The target is a DUF3630 family protein.

Target sequence: MKIINTDTPINASEYADFLRQKLLPLFKERRQVELTFNIVNTDDSIEIQNTDIYDGFLFRFEFKGNEIDVIKSEHYTDDVNVLTLEDILNNLYMEFPGRDNISLIEEGS

Starting binder sequence: SSEARAARRIRELRRAVRRYGLDEEGAEEVIEALGISPEEAREVYEAIERLFGSEGLSSDLRIIKRALKRFIERNQ

The predicted pose of the binder on its target:
Amino acid sequence: MKIINTDTPINASEYADFLRQKLLPLFKERRQVELTFNIVNTDDSIEIQNTDIYDGFLFRFEFKGNEIDVIKSEHYTDDVNVLTLEDILNNLYMEFPGRDNISLIEEGS
Amino acid sequence: SSEARAARRIRELRRAVRRYGLDEEGAEEVIEALGISPEEAREVYEAIERLFGSEGLSSDLRIIKRALKRFIERNQ
């Protein structure tokens, strides 16, 4: 679990749109496989999933004002697509919320 | 569609391999128990390559791919 602390609150719906615009094309560019993902936004949460091929979510984001909790699936830790998603996500945090808006990133257990 | 069916088969096989710690022979037994034809097995094998690539597969997918290939070859 990763905890991203921000100076200003992050809106889940805006972040979901950001992921659709940035994450999905970067994944396709990087992996060149016939796989895509759904970005499912419900209230203050986001799940990255493809339930045709994976059981449950691959990543879950919970937006708690100035805190974003990032929860990775425990079931697919060595899956090449999941590892690729994680690497892209780690780079994207520097775009949104953005380096200037991030006060601290913590690794949870 | 046949693509959606193949994706569901991959998920079923991965679930079985992970839950029961199956090796190649055990995965092949599940393929048989599910009633997967050699033609469908070929479709699933090809879908693994399209969805996950041919290199760097996780251990469960490597086991499944080998089991599918062995099953297909025995029915040629």

All structures and effects on binding here are computed from modelled complexes, not measured.

## Mutant 1: Arg15Asn and Leu51Ile

Arg15Asn with Leu51Ile seems to help predicted binding, and this mutant becomes the template. On the binder's first helix, Asn15 trades a salt bridge to target Asp55 for a hydrogen bond, while binder Arg18 loses its own bridge to Asp55 and its hydrogen bond to target Tyr76. On the third helix, Ile51 does what leucine did, resting against target Leu35 and Ile53 with a backbone hydrogen bond to Asn81. These contacts don't explain the gain.

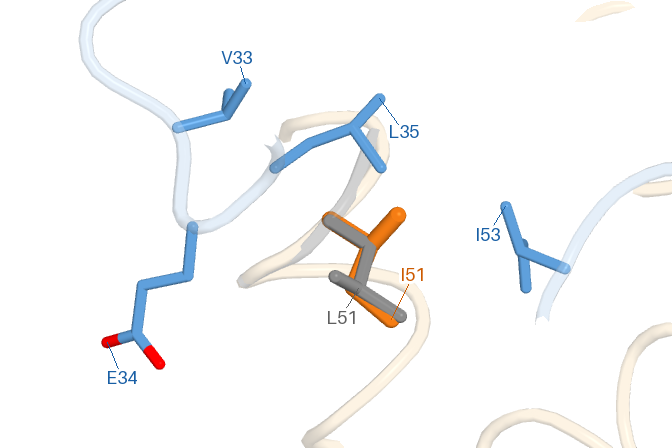
Leu51Ile beside target Val33, Glu34, Leu35 and Ile53, with the old side chain gray, the new one orange and target residues blue. Each close-up shows one of several predicted models, with close polar atoms joined by dashes; the text counts only contacts that most of the models share.

## Mutant 2: Asn15Arg and Ile51Ser

With Asn15Arg and Ile51Ser, predicted binding is badly impaired, so the template stands. Arg15 recovers its salt bridge to target Asp55. Ser51 keeps the backbone bond to target Asn81 but no longer packs against Leu35 and Ile53, and binder Ile10 also leaves Ile53. Losing that hydrophobic cover is the likelier cause.

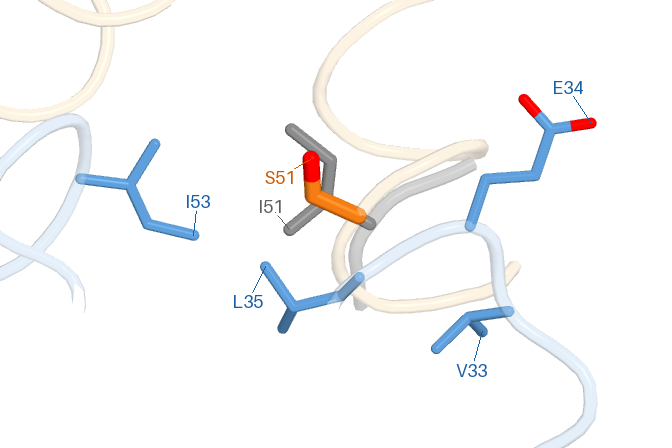
Ile51Ser beside target Val33, Glu34, Leu35 and Ile53.

## Mutant 3: Arg11Tyr and Arg50His

The Arg11Tyr, Arg50His mutant is predicted to fall far short of the template. Tyr11 still lies along target Ile53, Tyr54 and Asp55, but a hydrogen bond replaces the salt bridge to Asp55, and the bond to the target's Thr51 backbone goes. His50 only grazes target Val33 and Glu34, where arginine made a salt bridge and a backbone hydrogen bond with Glu34. Binder Ala7, Ile10 and Asn15 lose contacts too. Both mutations remove positive charge facing an acidic surface, so either could be responsible.

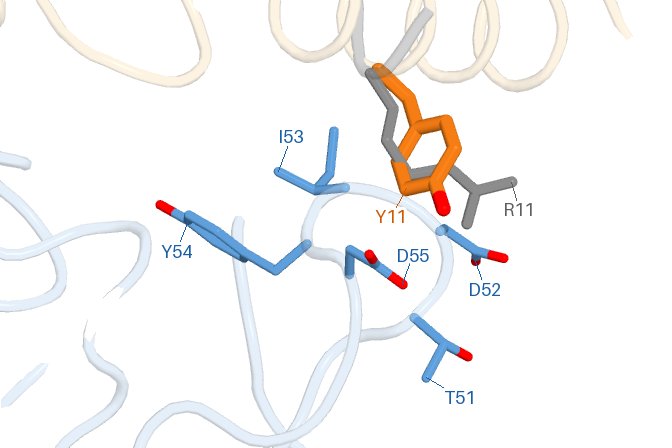
Arg11Tyr against target Thr51, Asp52, Ile53, Tyr54 and Asp55.

## Mutant 4: Arg14Leu and Arg18Ala

What Arg14Leu and Arg18Ala do to predicted binding is reduce it sharply. In the template, both arginines lean on target Tyr76, with Arg14 bridging to Asp79 and Arg18 hydrogen bonding to the His75 backbone. Neither leucine nor alanine can make those polar contacts. The mutant has no reliably modelled binding position, so I can't apportion the loss.

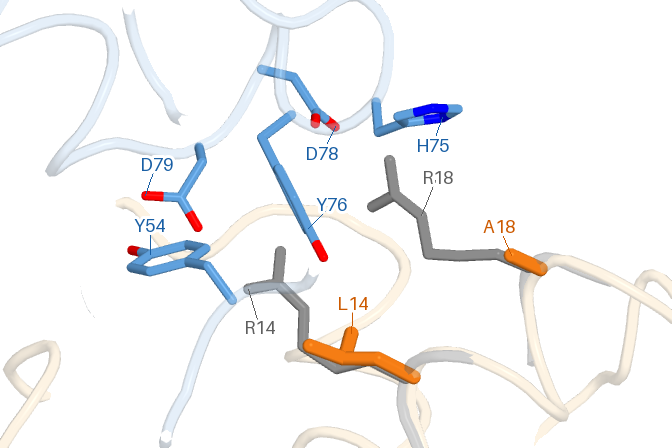
Arg14Leu and Arg18Ala laid onto the template's pose, near target Tyr54, His75, Tyr76, Asp78 and Asp79.

## Mutant 5: Asn15Arg and Ile64Val

When Asn15Arg and Ile64Val are applied, predicted binding strengthens, and both carry into the new template. Arg15 again forms a salt bridge with target Asp55. Position 64, on the binder's fourth helix, has no consistent target contact with either side chain. Binder Ala7 now reaches target Ile53 and binder Arg8 engages Asp52, though binder Arg50 stops packing against Glu34. The restored charge pair is appealing, but an indirect effect of Val64 is also possible. Arg15's presence here does point to Ser51 as the trouble in mutant 2.

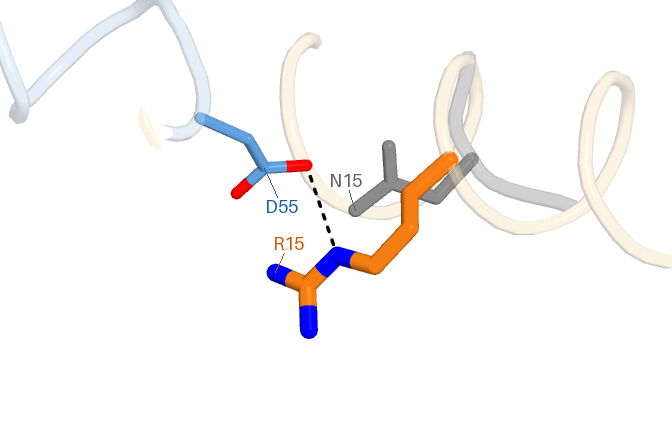
Asn15Arg next to target Asp55.

## Mutant 6: Ile51Thr and Leu61Tyr

Ile51Thr with Leu61Tyr seems to hurt predicted binding severely, and the template is retained. The mutant cannot be placed on the target with confidence. Threonine puts a smaller, more polar group where isoleucine covered target Leu35 and Ile53, echoing the serine mutant. But Leu61 only brushed target Asp79, and a bulky tyrosine there might disturb the binder's own packing.

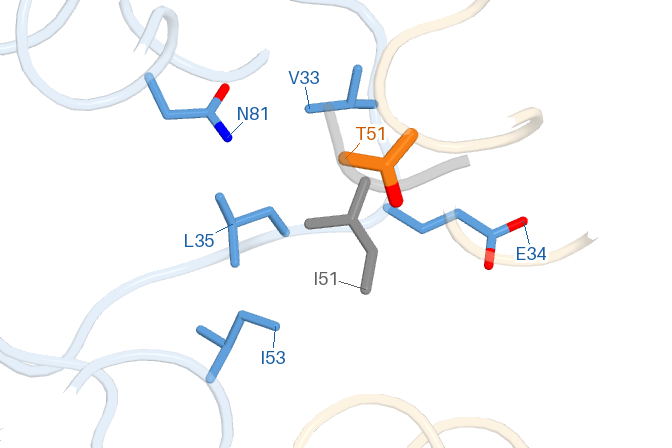
Ile51Thr laid onto the template's pose, near target Val33, Glu34, Leu35, Ile53 and Asn81.

## Mutant 7: Arg15Gln and Ser58Asn

Under Arg15Gln and Ser58Asn, predicted binding is greatly impaired. Gln15 hardly reaches target Asp55, binder Arg11 loses its salt bridge to that residue too, and binder Arg8 lets go of target Asp52. Asn58, in a binder loop, sits against target Asp78 as serine did. I suspect the weakened hold on Asp55, although a neutral Asn15 was tolerated earlier, so charge at 15 can't be the whole story.

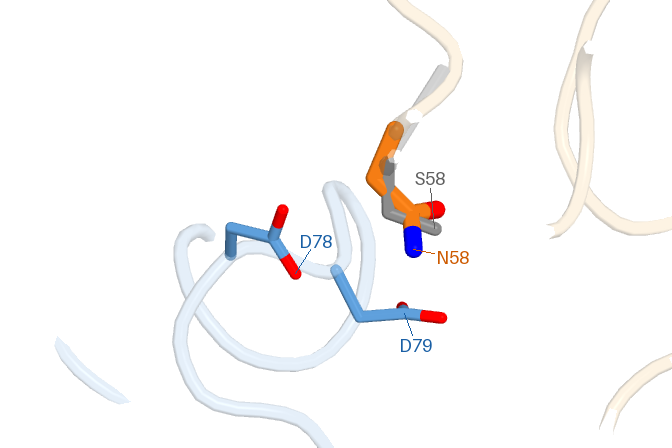
Ser58Asn beside target Asp78 and Asp79.

## Mutant 8: Arg14Lys and Arg18Tyr

The Arg14Lys, Arg18Tyr mutant is expected to do far worse than the template, and it yields no dependable pose. In the template, Arg14 bridges to target Asp79 and Arg18 to target Asp55, and both touch Tyr76. Tyrosine gives up the charge, while lysine keeps it but lacks arginine's flat, multiply hydrogen-bonding tip. Either change could matter.

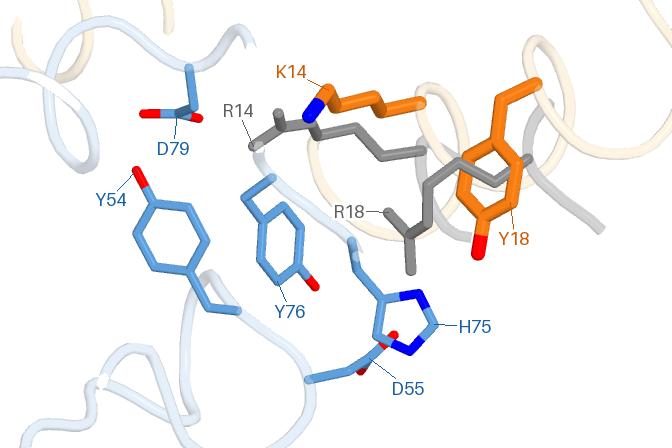
Arg14Lys and Arg18Tyr near target Tyr54, Asp55, His75, Tyr76 and Asp79.

## Mutant 9: Arg14Leu and Arg70Lys

Relative to the template, Arg14Leu with Arg70Lys cuts predicted binding steeply. Again the complex is too uncertain to read. Arg70Lys is a conservative change at a fourth-helix position with no stable target contact, so suspicion falls on Leu14, which cannot pair with target Asp79.

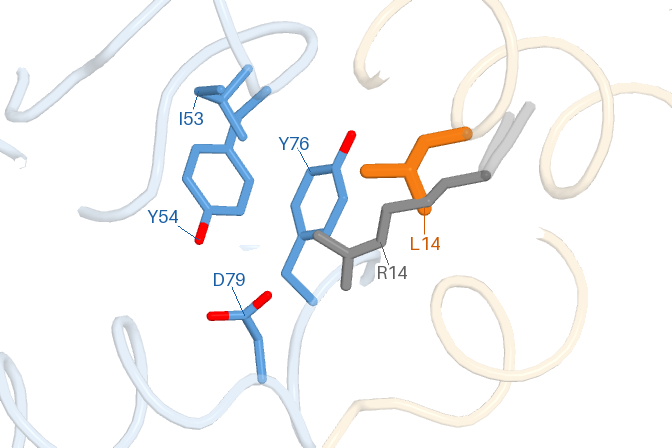
Arg14Leu near target Ile53, Tyr54, Tyr76 and Asp79.

## Mutant 10: Arg14Leu and Ile51Arg

When Arg14Leu and Ile51Arg are applied, binding should weaken greatly. No convincing pose emerges. The mutant removes the charge facing target Asp79 and adds one beside hydrophobic target Leu35 and Ile53. Since Leu14 has already accompanied large losses, this says little about Arg51 itself.

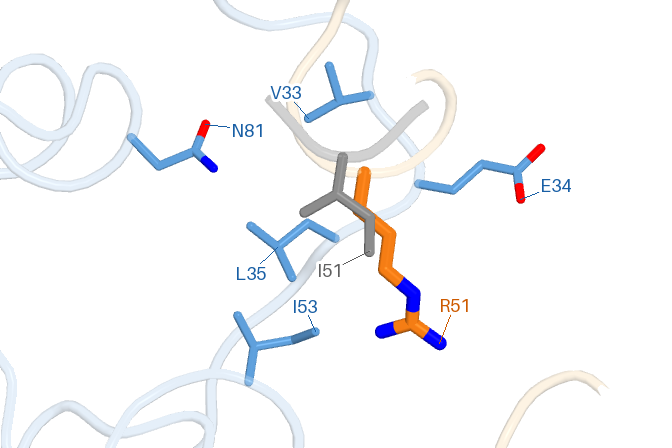
Ile51Arg near target Val33, Glu34, Leu35, Ile53 and Asn81.

## Mutant 11: Arg14Asn and Leu61Arg

Arg14Asn with Leu61Arg seems to hurt predicted binding badly, leaving the binder's placement unresolved. Asparagine is polar, but probably too short, as well as uncharged, to replace Arg14 against target Tyr76 and Asp79. Arg61 offers a charge near Asp79 yet provides no rescue, and losing the leucine may carry its own cost.

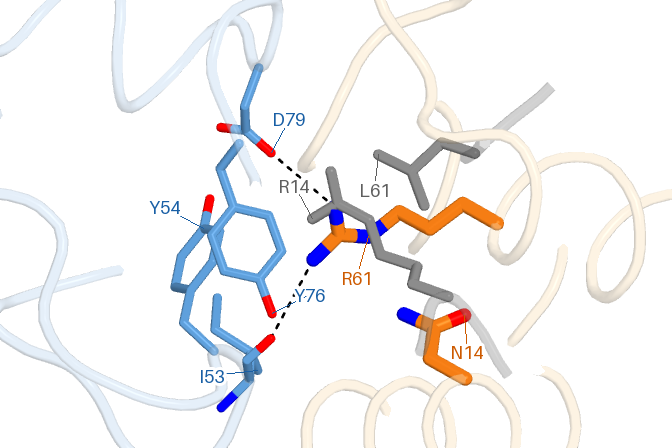
Leu61Arg and Arg14Asn near target Ile53, Tyr54, Tyr76 and Asp79.

## Mutant 12: Arg18Glu and Ser59Asp

With Arg18Glu and Ser59Asp, predicted binding is impaired, though less drastically, and the template stays. Glu18 hydrogen bonds to target His75 but gives up the salt bridge to Asp55 and the packing against His75 and Tyr76. Asp59, on the fourth helix, loses the backbone bond that serine made to target Asp78. Both add negative charge near target aspartates, which plausibly works against them.

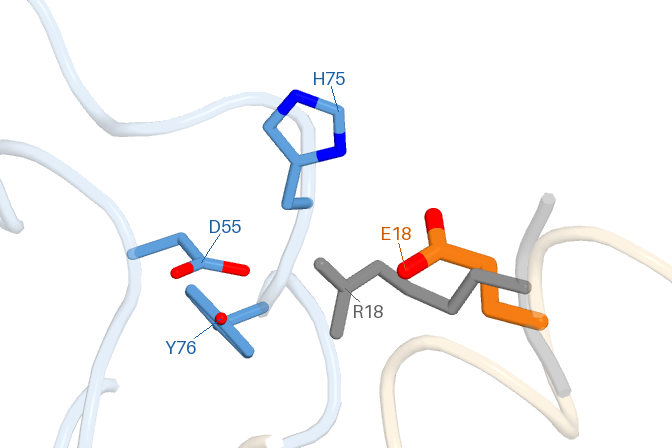
Arg18Glu near target Asp55, His75 and Tyr76.

## Mutant 13: Ala7Arg and Ile51Leu

The Ala7Arg, Ile51Leu mutant is predicted to outperform the template and takes its place. Ala7 merely sat against target Asp52 and Ile53, whereas Arg7 keeps the Ile53 contact and reaches the Glu34 backbone with a hydrogen bond. Leu51 no longer packs against target Leu35 and Ile53, but its backbone now bonds to Arg31 as well as Asn81. Binder Phe52 picks up target Val80, and an unfavorable approach of binder Glu3 to target Glu34 disappears, while binder Arg8 loses its hold on Asp52. The interface seems to have resettled, and neither mutation can claim the gain alone.

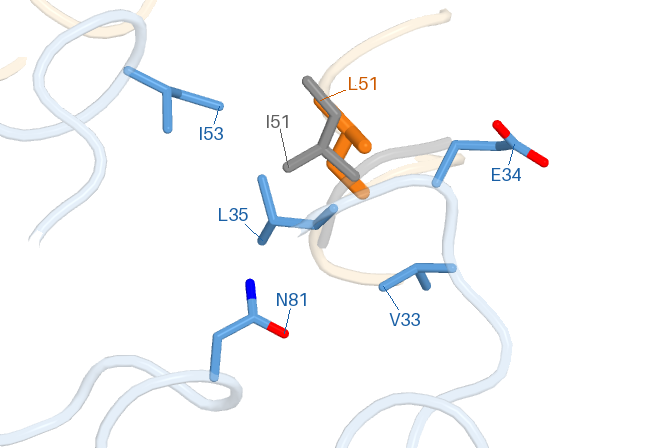
Ile51Leu beside target Val33, Glu34, Leu35, Ile53 and Asn81.

## Mutant 14: Arg7Lys and Arg11Asn

What Arg7Lys and Arg11Asn do to predicted binding is lower it drastically. Lys7 rests on target Asp52 and Ile53 but misses the Glu34 backbone. Asn11 touches target Ile53 and hydrogen bonds to Asp55, losing the salt bridge, the Tyr54 contact and the bond to the target's Thr51 backbone. Binder Phe52 also slips off target Val80. Together with mutant 3, this suggests that position 11 needs arginine's reach and charge.

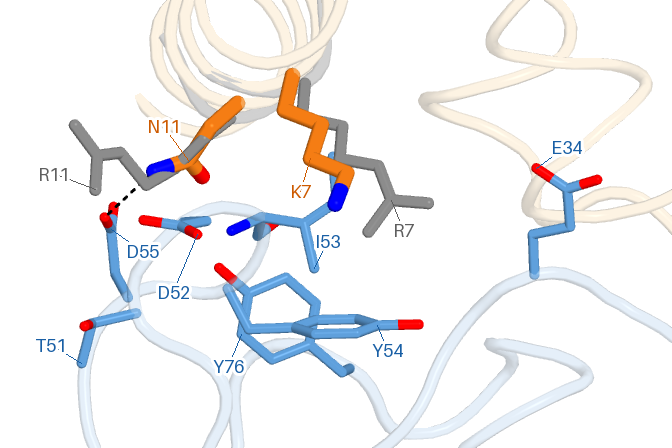
Arg11Asn and Arg7Lys near target Glu34, Thr51, Asp52, Ile53, Tyr54, Asp55 and Tyr76.

## Mutant 15: Arg8Asn and Ser58Lys

When Arg8Asn and Ser58Lys are applied, binding should weaken severely, and no trustworthy pose remains. In the template, Arg8 only skims target Asp52, and Ser58 lies against target Asp78. Lysine would seem to suit that aspartate, so the contacts offer no clear explanation. It may be too large there, or asparagine may destabilize the first helix.

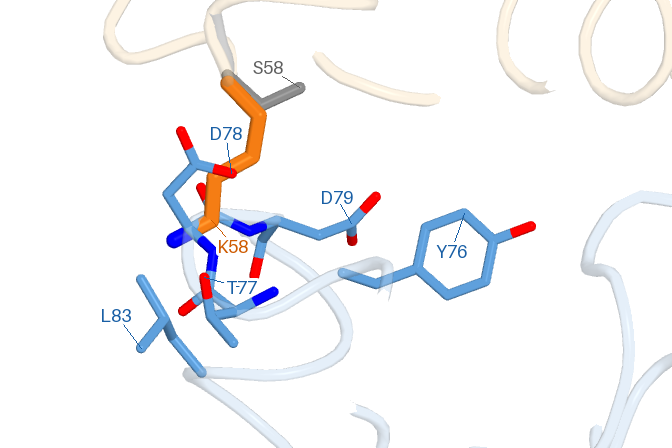
Ser58Lys laid onto the template's pose, near target Tyr76, Thr77, Asp78, Asp79 and Leu83.

## Mutant 16: Asp23Ser and Leu51Asp

Asp23Ser with Leu51Asp seems to hurt predicted binding, and neither is kept. Position 23 is in a binder loop with no lasting target contact. Asp51 packs against target Leu35 and Ile53, hydrogen bonds to the Leu35 backbone and keeps the Asn81 bond, though not the one to Arg31. Binder Arg7 loses target Glu34, and binder Glu3 again approaches that like charge. A carboxylate probably suits this hydrophobic spot poorly, but its new bond may help explain why the loss is smaller than with the serine and threonine mutants.

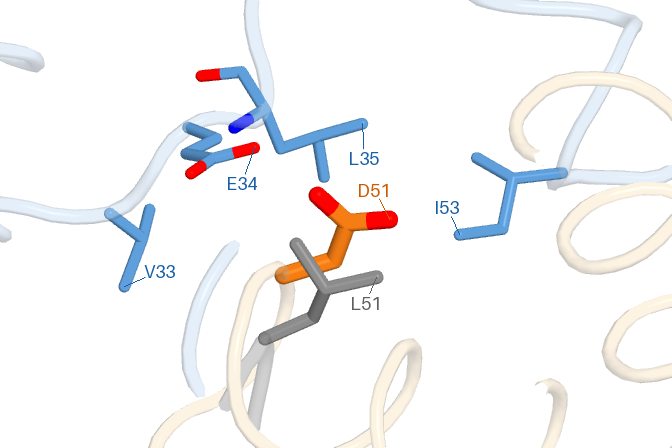
Leu51Asp beside target Val33, Glu34, Leu35 and Ile53.

## Mutant 17: Arg14Lys and Leu51Ile

Under Arg14Lys and Leu51Ile, predicted binding is heavily impaired. Lys14 bonds to the target's Ile53 backbone instead of engaging Tyr76 and Asp79. Ile51 touches target Ile53 and keeps the Asn81 bond but loses Arg31. Binder Arg11 loses its Asp55 bridge and Tyr54 contact, and binder Phe52 leaves target Val80. Isoleucine served in earlier templates, so Lys14 is the stronger suspect, implying that charge alone is not enough at 14.

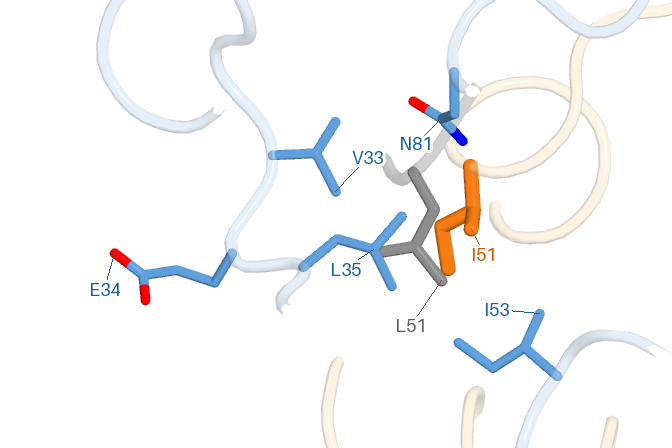
Leu51Ile beside target Val33, Glu34, Leu35, Ile53 and Asn81.

## What the target wants

The best design is mutant 13, which is predicted to bind far better than the start and has a confidently modelled interface. With positions 15 and 51 back to their original residues, it differs only by Ala7Arg and Ile64Val.

Final binder sequence: SSEARARRRIRELRRAVRRYGLDEEGAEEVIEALGISPEEAREVYEAIERLFGSEGLSSDLRIVKRALKRFIERNQ

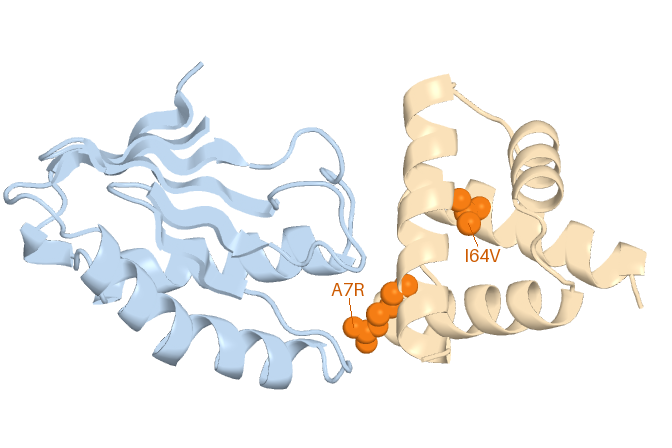
The whole final complex, with the target pale blue, the binder pale orange and side chains that differ from the start as orange spheres.

The predictions favor a row of arginines along the binder's first helix, facing the target's acidic loops. Arg11, Arg15 and Arg18 converge on target Asp55, Arg14 pairs with Asp79 beside Tyr76, and Arg7 reaches the Glu34 backbone. Positions 14 and 11 look least forgiving: every mutant that replaced either did far worse, even with lysine at 14, though each carried a second mutation.

They also favor hydrophobic side chains around target Ile53, supplied by binder Ile10 and Phe52, the latter extending to target Tyr54, Asp79 and Val80. Binder position 51 does best as leucine or isoleucine, with its backbone bonded to target Asn81. Near target Asp78, the small binder residues Ser58 and Ser59 are preferred to the replacements tried, while binder Asp60 remains an untested like-charge contact.

The changes the predictions argue against are swapping out the central arginines, putting polar residues at binder position 51, replacing binder Leu61 with tyrosine or arginine, and adding negative charge opposite the target's aspartates.